# A minibinder for a mycobacterial Rv3651-like protein

The target is an Rv3651-like N-terminal domain-containing protein from Mycobacteriaceae.

Target sequence: MSRDWLLLETLGGEPVVVADGARSQKLVPVSTFLRRSPHLSAIQTAVAETVNTATSLVSITPKGNRVIRTEPVRMTDGTVHGVHVWVGAAAAEPPARVMPGPLLWNLTTGIATDTPQSLRNSGLNPDTGVAANRAFTDDITARNMSSRESEVLARAAEAEPGTTYCATWKVDDWRGEPIAVGFVTRVGLEPAGGGREHVIARAMNWRSQSG

Starting binder sequence: GPEKARAYLDRLAEEKKGDPDVQRLVELMRRLLDAYVAGSPEAKAIVAEIGDQATGRVLRKYFIRFIHELDSD

Modelled complex:
């Protein structure tokens, strides 16, 4: 039986598993998560190629009996935040993807850049026309962020570069329906021109399985 | 809420009493909190002034934490 799609965070050294289908994982190294898989090496190769090319790939395992499908999770600036990977029989259709949404917090400028998918995953109304960029410090009386997300933002702003956080939380969406949101972010230093560096938190969210 | 935010500002002011940039930022954030509680339209101008003061990584983290404390129950 085919496994679900695995969501990998790929901004560090070894990719880490953050979700298995809708089940959130706590930064499990891919080599640990797939330690019993005969396809680990082929998966690692496909993931690395997907990060390098920023394109979807379809690969065949060495014996030709399994297909590896990878999908990059690209931020609006082209950076690959993660990779969705599925392995199955060549004739099998992969299950529906639990769609990850990339986003970015510039902790130096105070600007959050969302994507349509990250907004949907967070429970915001997709029809409001909310701008993709929001200054999280411009108006403290109008919030586009849950208290759980803002806690992660505050912790990211206080963290040393290289730090990774993951969390899963429950919130009500814009309709009042309970949802669970999985979230991962990695803090780093990125060039900003003129010899300057900005502190950037690159992130992904997804709809997590709720109880 | 406002009580958590004020407690945070008091802690920050004490912990960083030797840092005049942080003290100036705390003073601005206290003015902002008062304006926010009062529903004053001046809050927007104060946010803009804080933005100018907190353009660097070191100071912006304090404002981000303040906002979180204000938003949390």
């Amino acid at each position: 039986m085919s496994r679900d799609w695995l969501l990998l965070e790929t901004l560090g050294g070894e990719p880490v598993v953050v979700a298995d289908g809708a089940r959130s994982q706590k930064l499990v190294p891919v080599s640990t998560f797939l330690r019993r898989s005969p396809h680990l090496s082929a998966i690692q190769t496909a993931v690395a190629e997907t990060v390098n090319t920023a394109t979807s790939l379809v690969s065949i395992t060495p014996k030709g009996n399994r297909v590896i499908r990878t999908e990059p999770v690209r931020m609006t600036d082209g950076t690959v935040h993660g990779v969705h990977v599925w392995v199955g029989a060549a004739a099998a259709e992969p299950p529906a993807r639990v769609m990850p949404g990339p986003l970015l917090w510039n902790l130096t400028t105070g600007i959050a850049t969302d994507t349509p998918q990250s907004l949907r995953n967070s429970g915001l109304n997709p029809d409001t026309g909310v701008a993709a960029n929001r200054a999280f410090t411009d108006d403290i009386t109008a919030r586009n962020m849950s208290s759980r997300e803002s806690e992660v933002l505050a912790r990211a702003a206080e963290a040393e570069p290289g730090t990774t956080y993951c969390a899963t939380w429950k919130v009500d969406d814009w309709r009042g329906e309970p949802i669970a949101v999985g979230f991962v972010t990695r803090v780093g230093l990125e060039p900003a021109g003129g010899g300057r560096e900005h502190v950037i938190a690159r992130a992904m969210n997804w709809r997590s399985q709720s109880g | 809420g406002p009580e958590k935010a004020r407690a945070y500002l008091d802690r920050l002011a004490e912990e960083k009493k030797g840092d005049p940039d942080v003290q100036r930022l705390v003073e601005l954030m206290r003015r902002l909190l008062d304006a926010y509680v009062a529903g004053s339209p001046e809050a927007k101008a104060i946010v803009a002034e804080i933005g100018d003061q907190a353009t660097g990584r070191v100071l912006r983290k304090y404002f981000i934490r303040f906002i979180h404390e204000l938003d949390s129950d």

Every structure and binding outcome here is a computational prediction, not a laboratory measurement.

## Polar contacts along the binder's fourth helix

The first variant is R57Y, in the binder's fourth helix, where R57 hydrogen-bonds to the backbone of target A159 and rests against V199. Bearing this substitution, the binder is predicted to bind less strongly. No reliable pose emerges, so the reason is unclear. The starting sequence remains the parent sequence, the one on which new mutations are made.

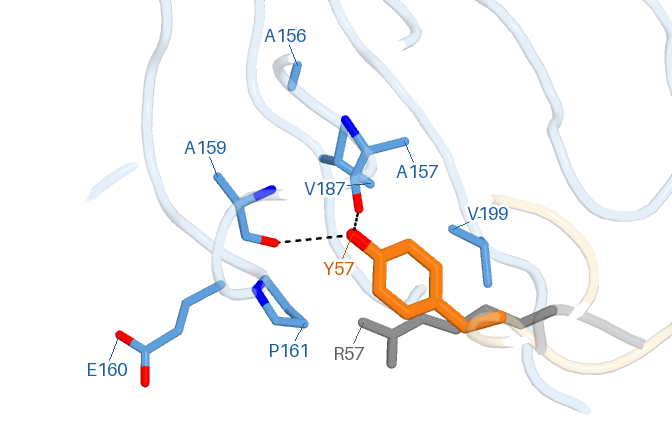
R57Y near target A157, A159 and V199, with the old side chain in gray, the new one in orange and target residues in blue. In every panel, a dashed line is a polar contact in that particular model; only those that persist from model to model count as bonds in the text.

R65K/D71E makes two charge-preserving swaps further along the helix. Binder R65 lies against target A154 and forms a salt bridge with E158, while D71 only grazes I140. In this variant, predicted recognition of the target is poorer, and the binder's placement is uncertain. Lysine may be a weaker partner for E158 than the longer arginine, but either mutation could be responsible.

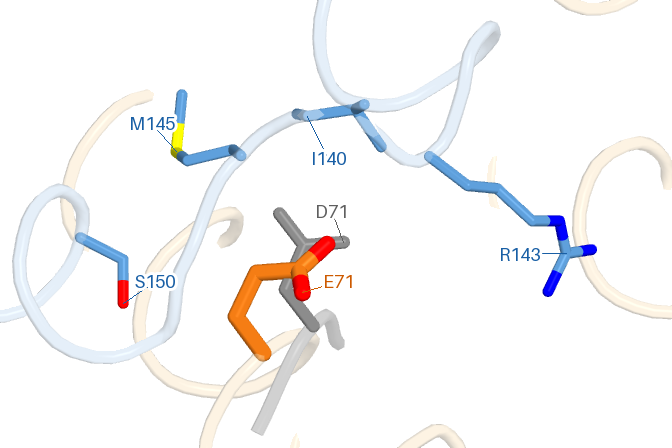
D71E with target I140, R143, M145 and S150.

H68D replaces a binder histidine that nestles against target S150 and E151, hydrogen-bonding to S150 and to the E151 backbone. Here, computed binding drops sharply. There is no dependable pose to inspect, but aspartate would remove the ring and put a negative charge near E151, a likely source of repulsion.

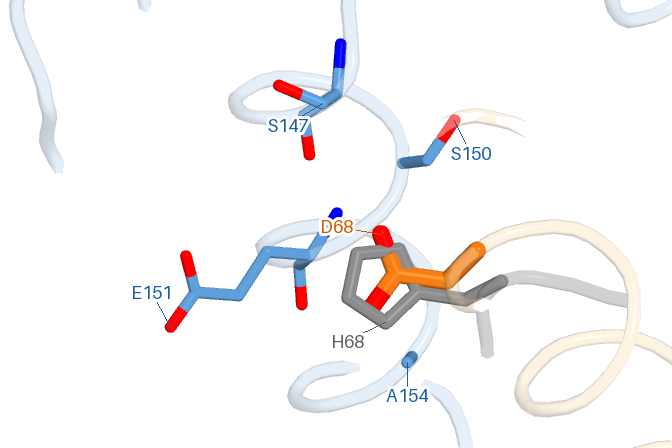
H68D with target S147, S150, E151 and A154.

## The hydrophobic patch and the neighboring loop

Next comes I64H/L70A, also in the fourth helix. Binder I64 sits on a hydrophobic patch formed by target F136, L153, A154 and A157, whereas L70 hardly reaches I140. Carrying this pair, the binder is expected to attach far less firmly, and it finds no convincing pose. Position 64 is the likelier cause, since a polar ring would have few hydrogen-bonding partners on that patch.

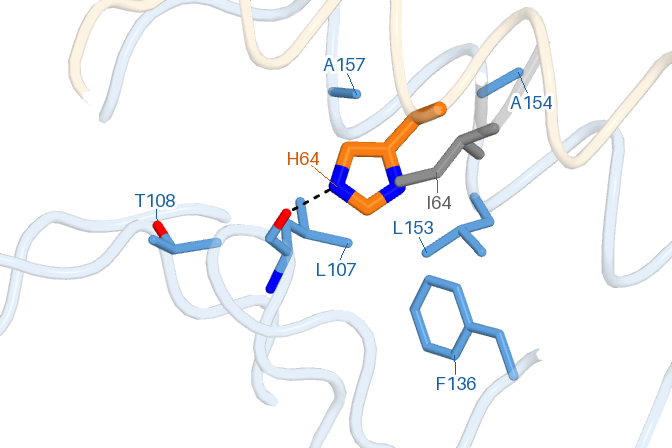
I64H with target F136, L153, A154 and A157.

I64T/L70Y changes the same two binder residues, the isoleucine on the patch and the leucine near I140. With these substitutions, the binder is predicted to bind much less strongly, again without a trustworthy pose. Threonine keeps isoleucine's branching but is smaller and carries a hydroxyl. Both variants suggest that the patch disfavors polar groups, though both also remove L70.

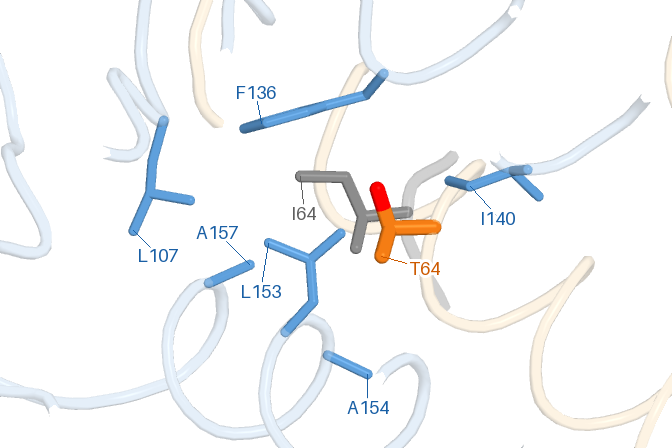
I64T with target F136, I140, L153, A154 and A157.

R60M sits one helical turn earlier. Binder R60 lies along target T108, T109 and G110 and hydrogen-bonds to the T108 backbone. In the R60M variant, modelled recognition is better, and this becomes the parent sequence. Methionine keeps T109 and G110 and adds L107 and T137, while binder V47 also reaches T137. The hydrogen bond disappears, as do R57's contacts with A159 and V199. A flexible, nonpolar chain probably suits the space beside L107 better than a charged one.

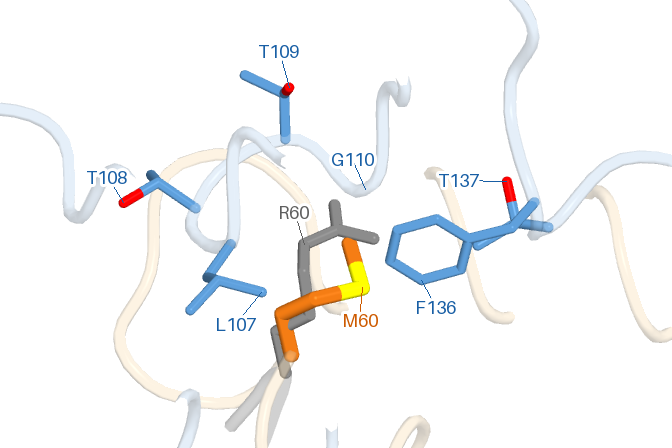
R60M with target L107, T108, T109, G110 and T137.

I64M offers the hydrophobic patch an unbranched side chain in place of the binder's isoleucine. Predicted binding goes down. Methionine still touches target F136, L153 and A157 but loses A154, and new hydrogen bonds from binder G56 and R57 to the target backbone do not make up the difference. Shape seems to matter here as well as hydrophobicity.

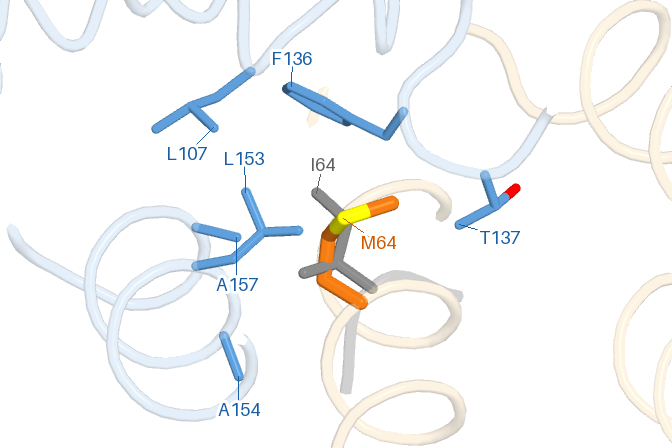
I64M with target F136, L153, A154 and A157.

## Along the target helix from S150 to E158

K61L/H68W changes binder K61, which leans on target A157, and H68, the hydrogen-bonding partner of S150 and E151. Carrying both, the binder is expected to attach much less firmly. Leucine touches A157 and E158, and tryptophan covers S150, E151 and A154 without histidine's hydrogen bonds. The indole may be too bulky, or losing a positive charge near E158 may be costly. The pair cannot separate these explanations.

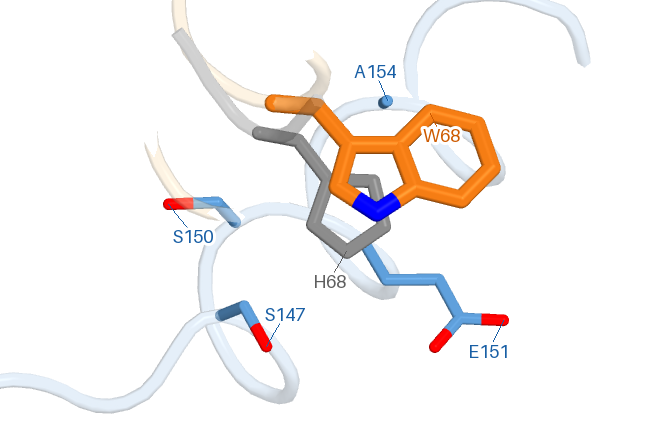
H68W with target S147, S150, E151 and A154.

K61G/I64V shrinks two binder residues that both contact target A157, the lysine and the isoleucine on the patch. Bearing these substitutions, the binder is predicted to bind less strongly. Glycine scarcely reaches A157, and valine holds only F136, L153 and A154. Binder M60 also leaves T109, although R57 gains contacts. Thinner coverage of A157 could explain the result, as could glycine's tendency to destabilize a helix.

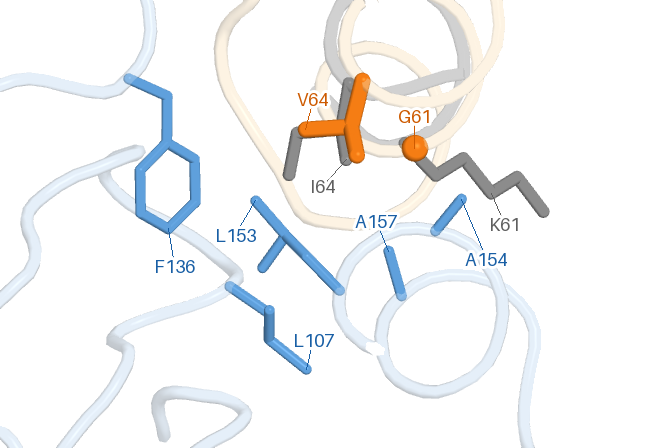
I64V and K61G with target F136, L153, A154 and A157.

I64F/H68F places phenylalanine at both the binder's patch-filling isoleucine and its histidine beside target S150. In this variant, predicted recognition is about the same, so the parent sequence stays. F64 covers the whole patch and extends to L107, while F68 lies on S150, E151 and A154. Elsewhere, binder Y36, K44 and F63 pick up R143, T141 and I140, respectively. The extra packing may offset the loss of histidine's hydrogen bonds.

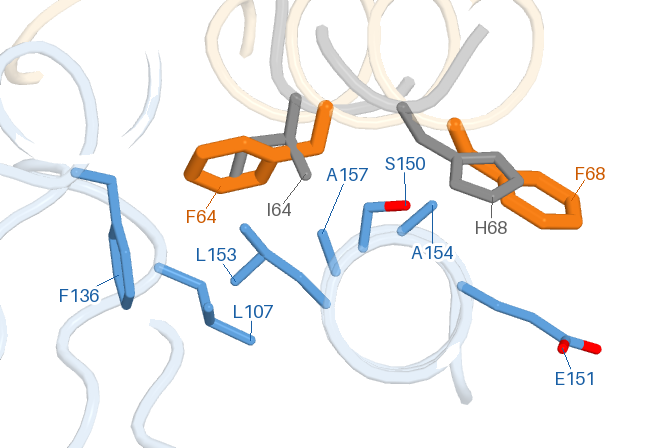
I64F and H68F with target L107, F136, S150, E151, L153, A154 and A157.

A54G/I64V shortens the isoleucine on the patch again, this time together with a binder loop alanine that just brushes target T108. Computed binding stays roughly put, and neither mutation is kept. G54 makes no lasting contact, but V64 now reaches the entire patch, including A157. Valine can apparently serve here, which points toward K61G as the trouble in the earlier pair.

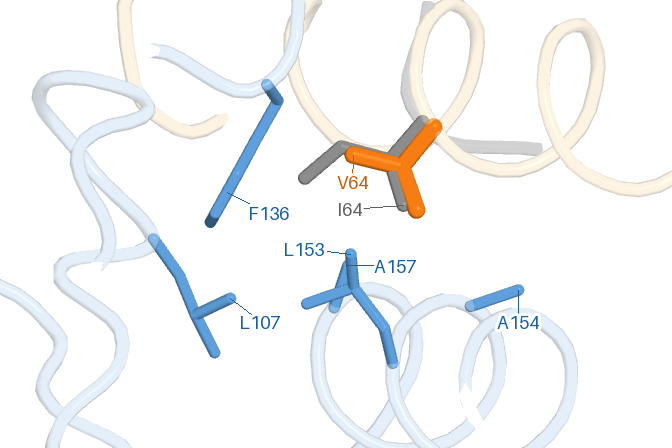
I64V with target L107, F136, L153, A154 and A157.

R65A removes the binder side chain that lies over target A154 and pairs with E158. Carrying R65A, the binder is expected to attach far less firmly. Alanine has no stable contact with the target. Because this mutation comes alone and alanine suits a helix well, the lost salt bridge and packing are the most plausible cause.

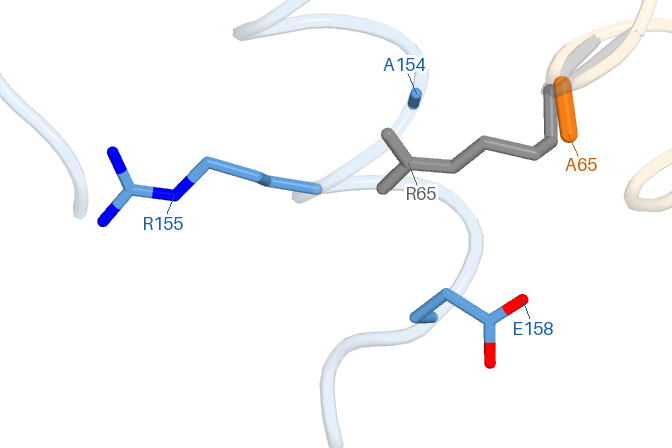
R65A with target A154, R155 and E158.

## The third helix and the ends of the fourth

V47A/D71M changes two binder helices. V47, in the third, rests on target T137 and D138, and D71, late in the fourth, now only skims R143. Bearing this pair, the binder is predicted to bind more strongly, making it the new parent sequence. A47 keeps only T137, while M71 settles against I140 and S150. Binder Y36, R57 and F63 gain R143, V199 and I140, respectively. A smaller residue at 47 may let the helices seat better, or an uncharged one at 71 may suit the surface near I140.

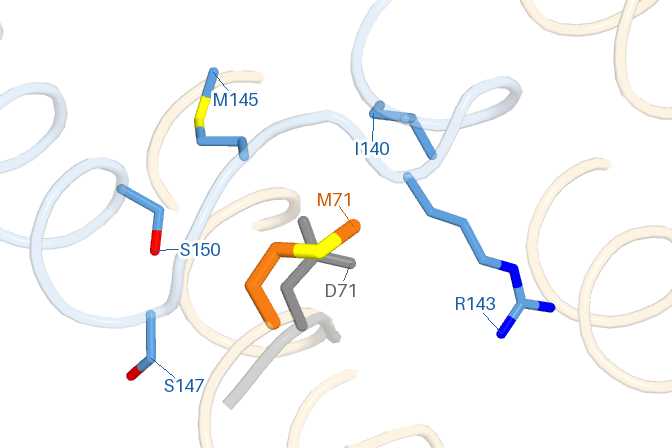
D71M with target I140, R143, M145, S147 and S150.

M71Q swaps that binder methionine, which contacts target I140 and S150, for a polar residue of similar length. In the M71Q variant, modelled recognition is essentially intact, and the parent sequence keeps methionine. Glutamine only brushes D139, M145, S147 and S150, while binder F66 picks up I140. Methionine's own packing therefore seems dispensable, and the previous gain may owe more to removing aspartate or to V47A.

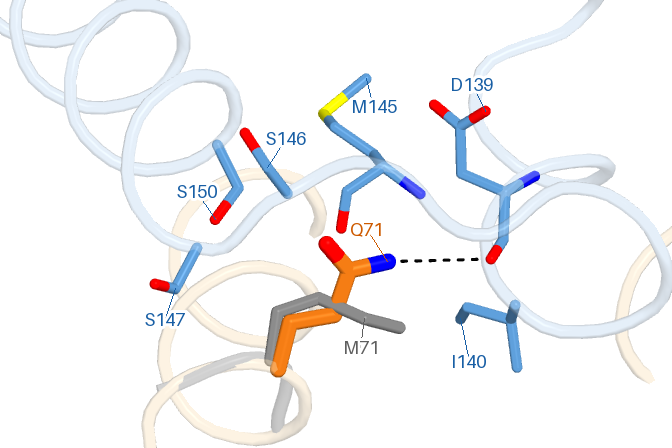
M71Q with target D139, I140, M145, S147 and S150.

G51Q/R57Y changes binder G51, a third-helix residue in faint contact with target T137, and R57, which in this parent sequence hydrogen-bonds to the A159 backbone and touches V199. Predicted binding goes up, and both mutations are carried forward. Q51 hydrogen-bonds to the T109 backbone and lies against A135. Y57 packs against L107, A157 and V199 and hydrogen-bonds to the A157 backbone.

R57Y alone lowered predicted binding in the starting sequence. Either G51Q supplies the gain, or tyrosine fits only in its new surroundings, perhaps because M60 now shares L107 with it.

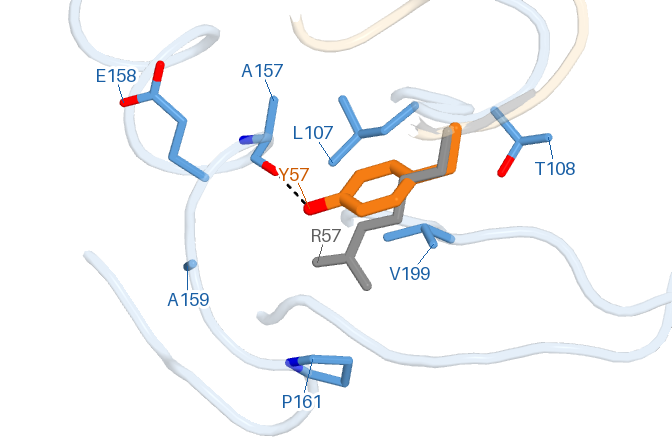
R57Y with target L107, A157, A159 and V199.

A47Y/M60Q replaces the binder's small alanine against target T137 and its methionine against L107, T108 and G110. Carrying these mutations, the binder is expected to attach much less firmly. Y47 spreads over G110, F136 and T137, Q60 retains only T108, and binder F63 loses I140. Tyrosine may crowd the space that methionine used, and glutamine's amide may suit L107 poorly. Neither effect is isolated.

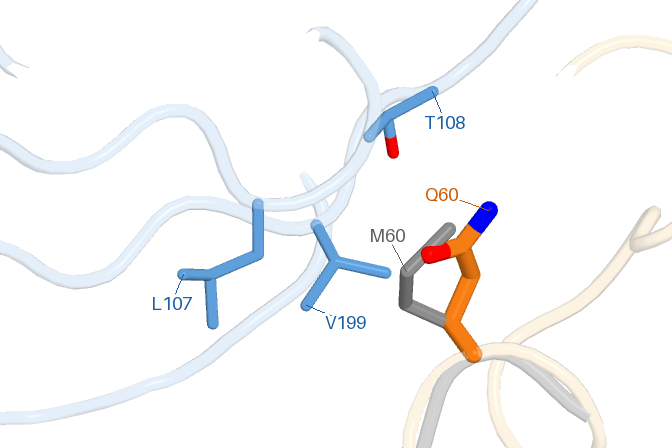
M60Q with target L107, T108 and V199, the old binder overlaid on the new pose.

H68F/S72T changes binder H68, with its hydrogen bonds to target S150 and E151 and its contact with A154, and S72, a tail residue that grazes S147. With these substitutions, the binder is predicted to bind with about the same strength, so they are not kept. F68 lies on E151 and A154, T72 meets S147, and binder M60 loses L107. As with I64F/H68F, a phenyl ring appears able to stand in for histidine without its hydrogen bonds.

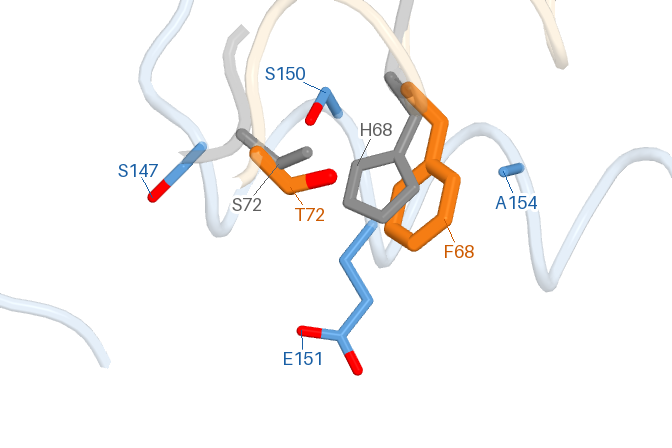
H68F and S72T with target S147, S150, E151 and A154.

## The assembled interface

The best design carries V47A/G51Q/R57Y/R60M/D71M. It is predicted to bind far better than the starting sequence, with a confidently modelled interface.

Final binder sequence: GPEKARAYLDRLAEEKKGDPDVQRLVELMRRLLDAYVAGSPEAKAIAAEIQDQATGYVLMKYFIRFIHELMSD

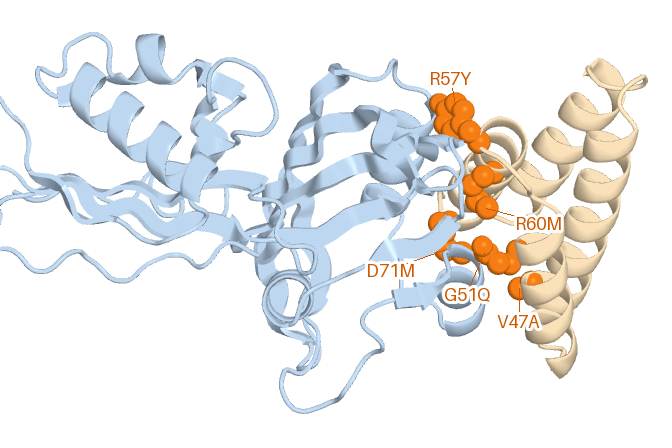
The final complex, with the target in pale blue, the binder in pale orange and the side chains that differ from the start as orange spheres.

The predictions favor a binder whose fourth helix carries most of the interface. Position 64 needs a nonpolar side chain for the target's F136/L153/A154/A157 patch: isoleucine serves well, valine and phenylalanine are tolerated in some combinations, and methionine fits less well. Position 60 favors methionine beside L107, and position 65 favors arginine opposite E158. At 68, histidine or phenylalanine suits the surface around E151. Lysine at 61 is worth keeping, although it was never changed alone.

Around this core, binder Y36, F63 and I67 cover target I140. The models also favor a small residue at 47 together with an uncharged one at 71, and glutamine at 51 together with tyrosine at 57.

The clearest things to avoid are aspartate at 68 and alanine at 65. Polar residues at 64, tryptophan at 68, tyrosine at 47 and glutamine at 60 also look risky, though each appeared only alongside another mutation.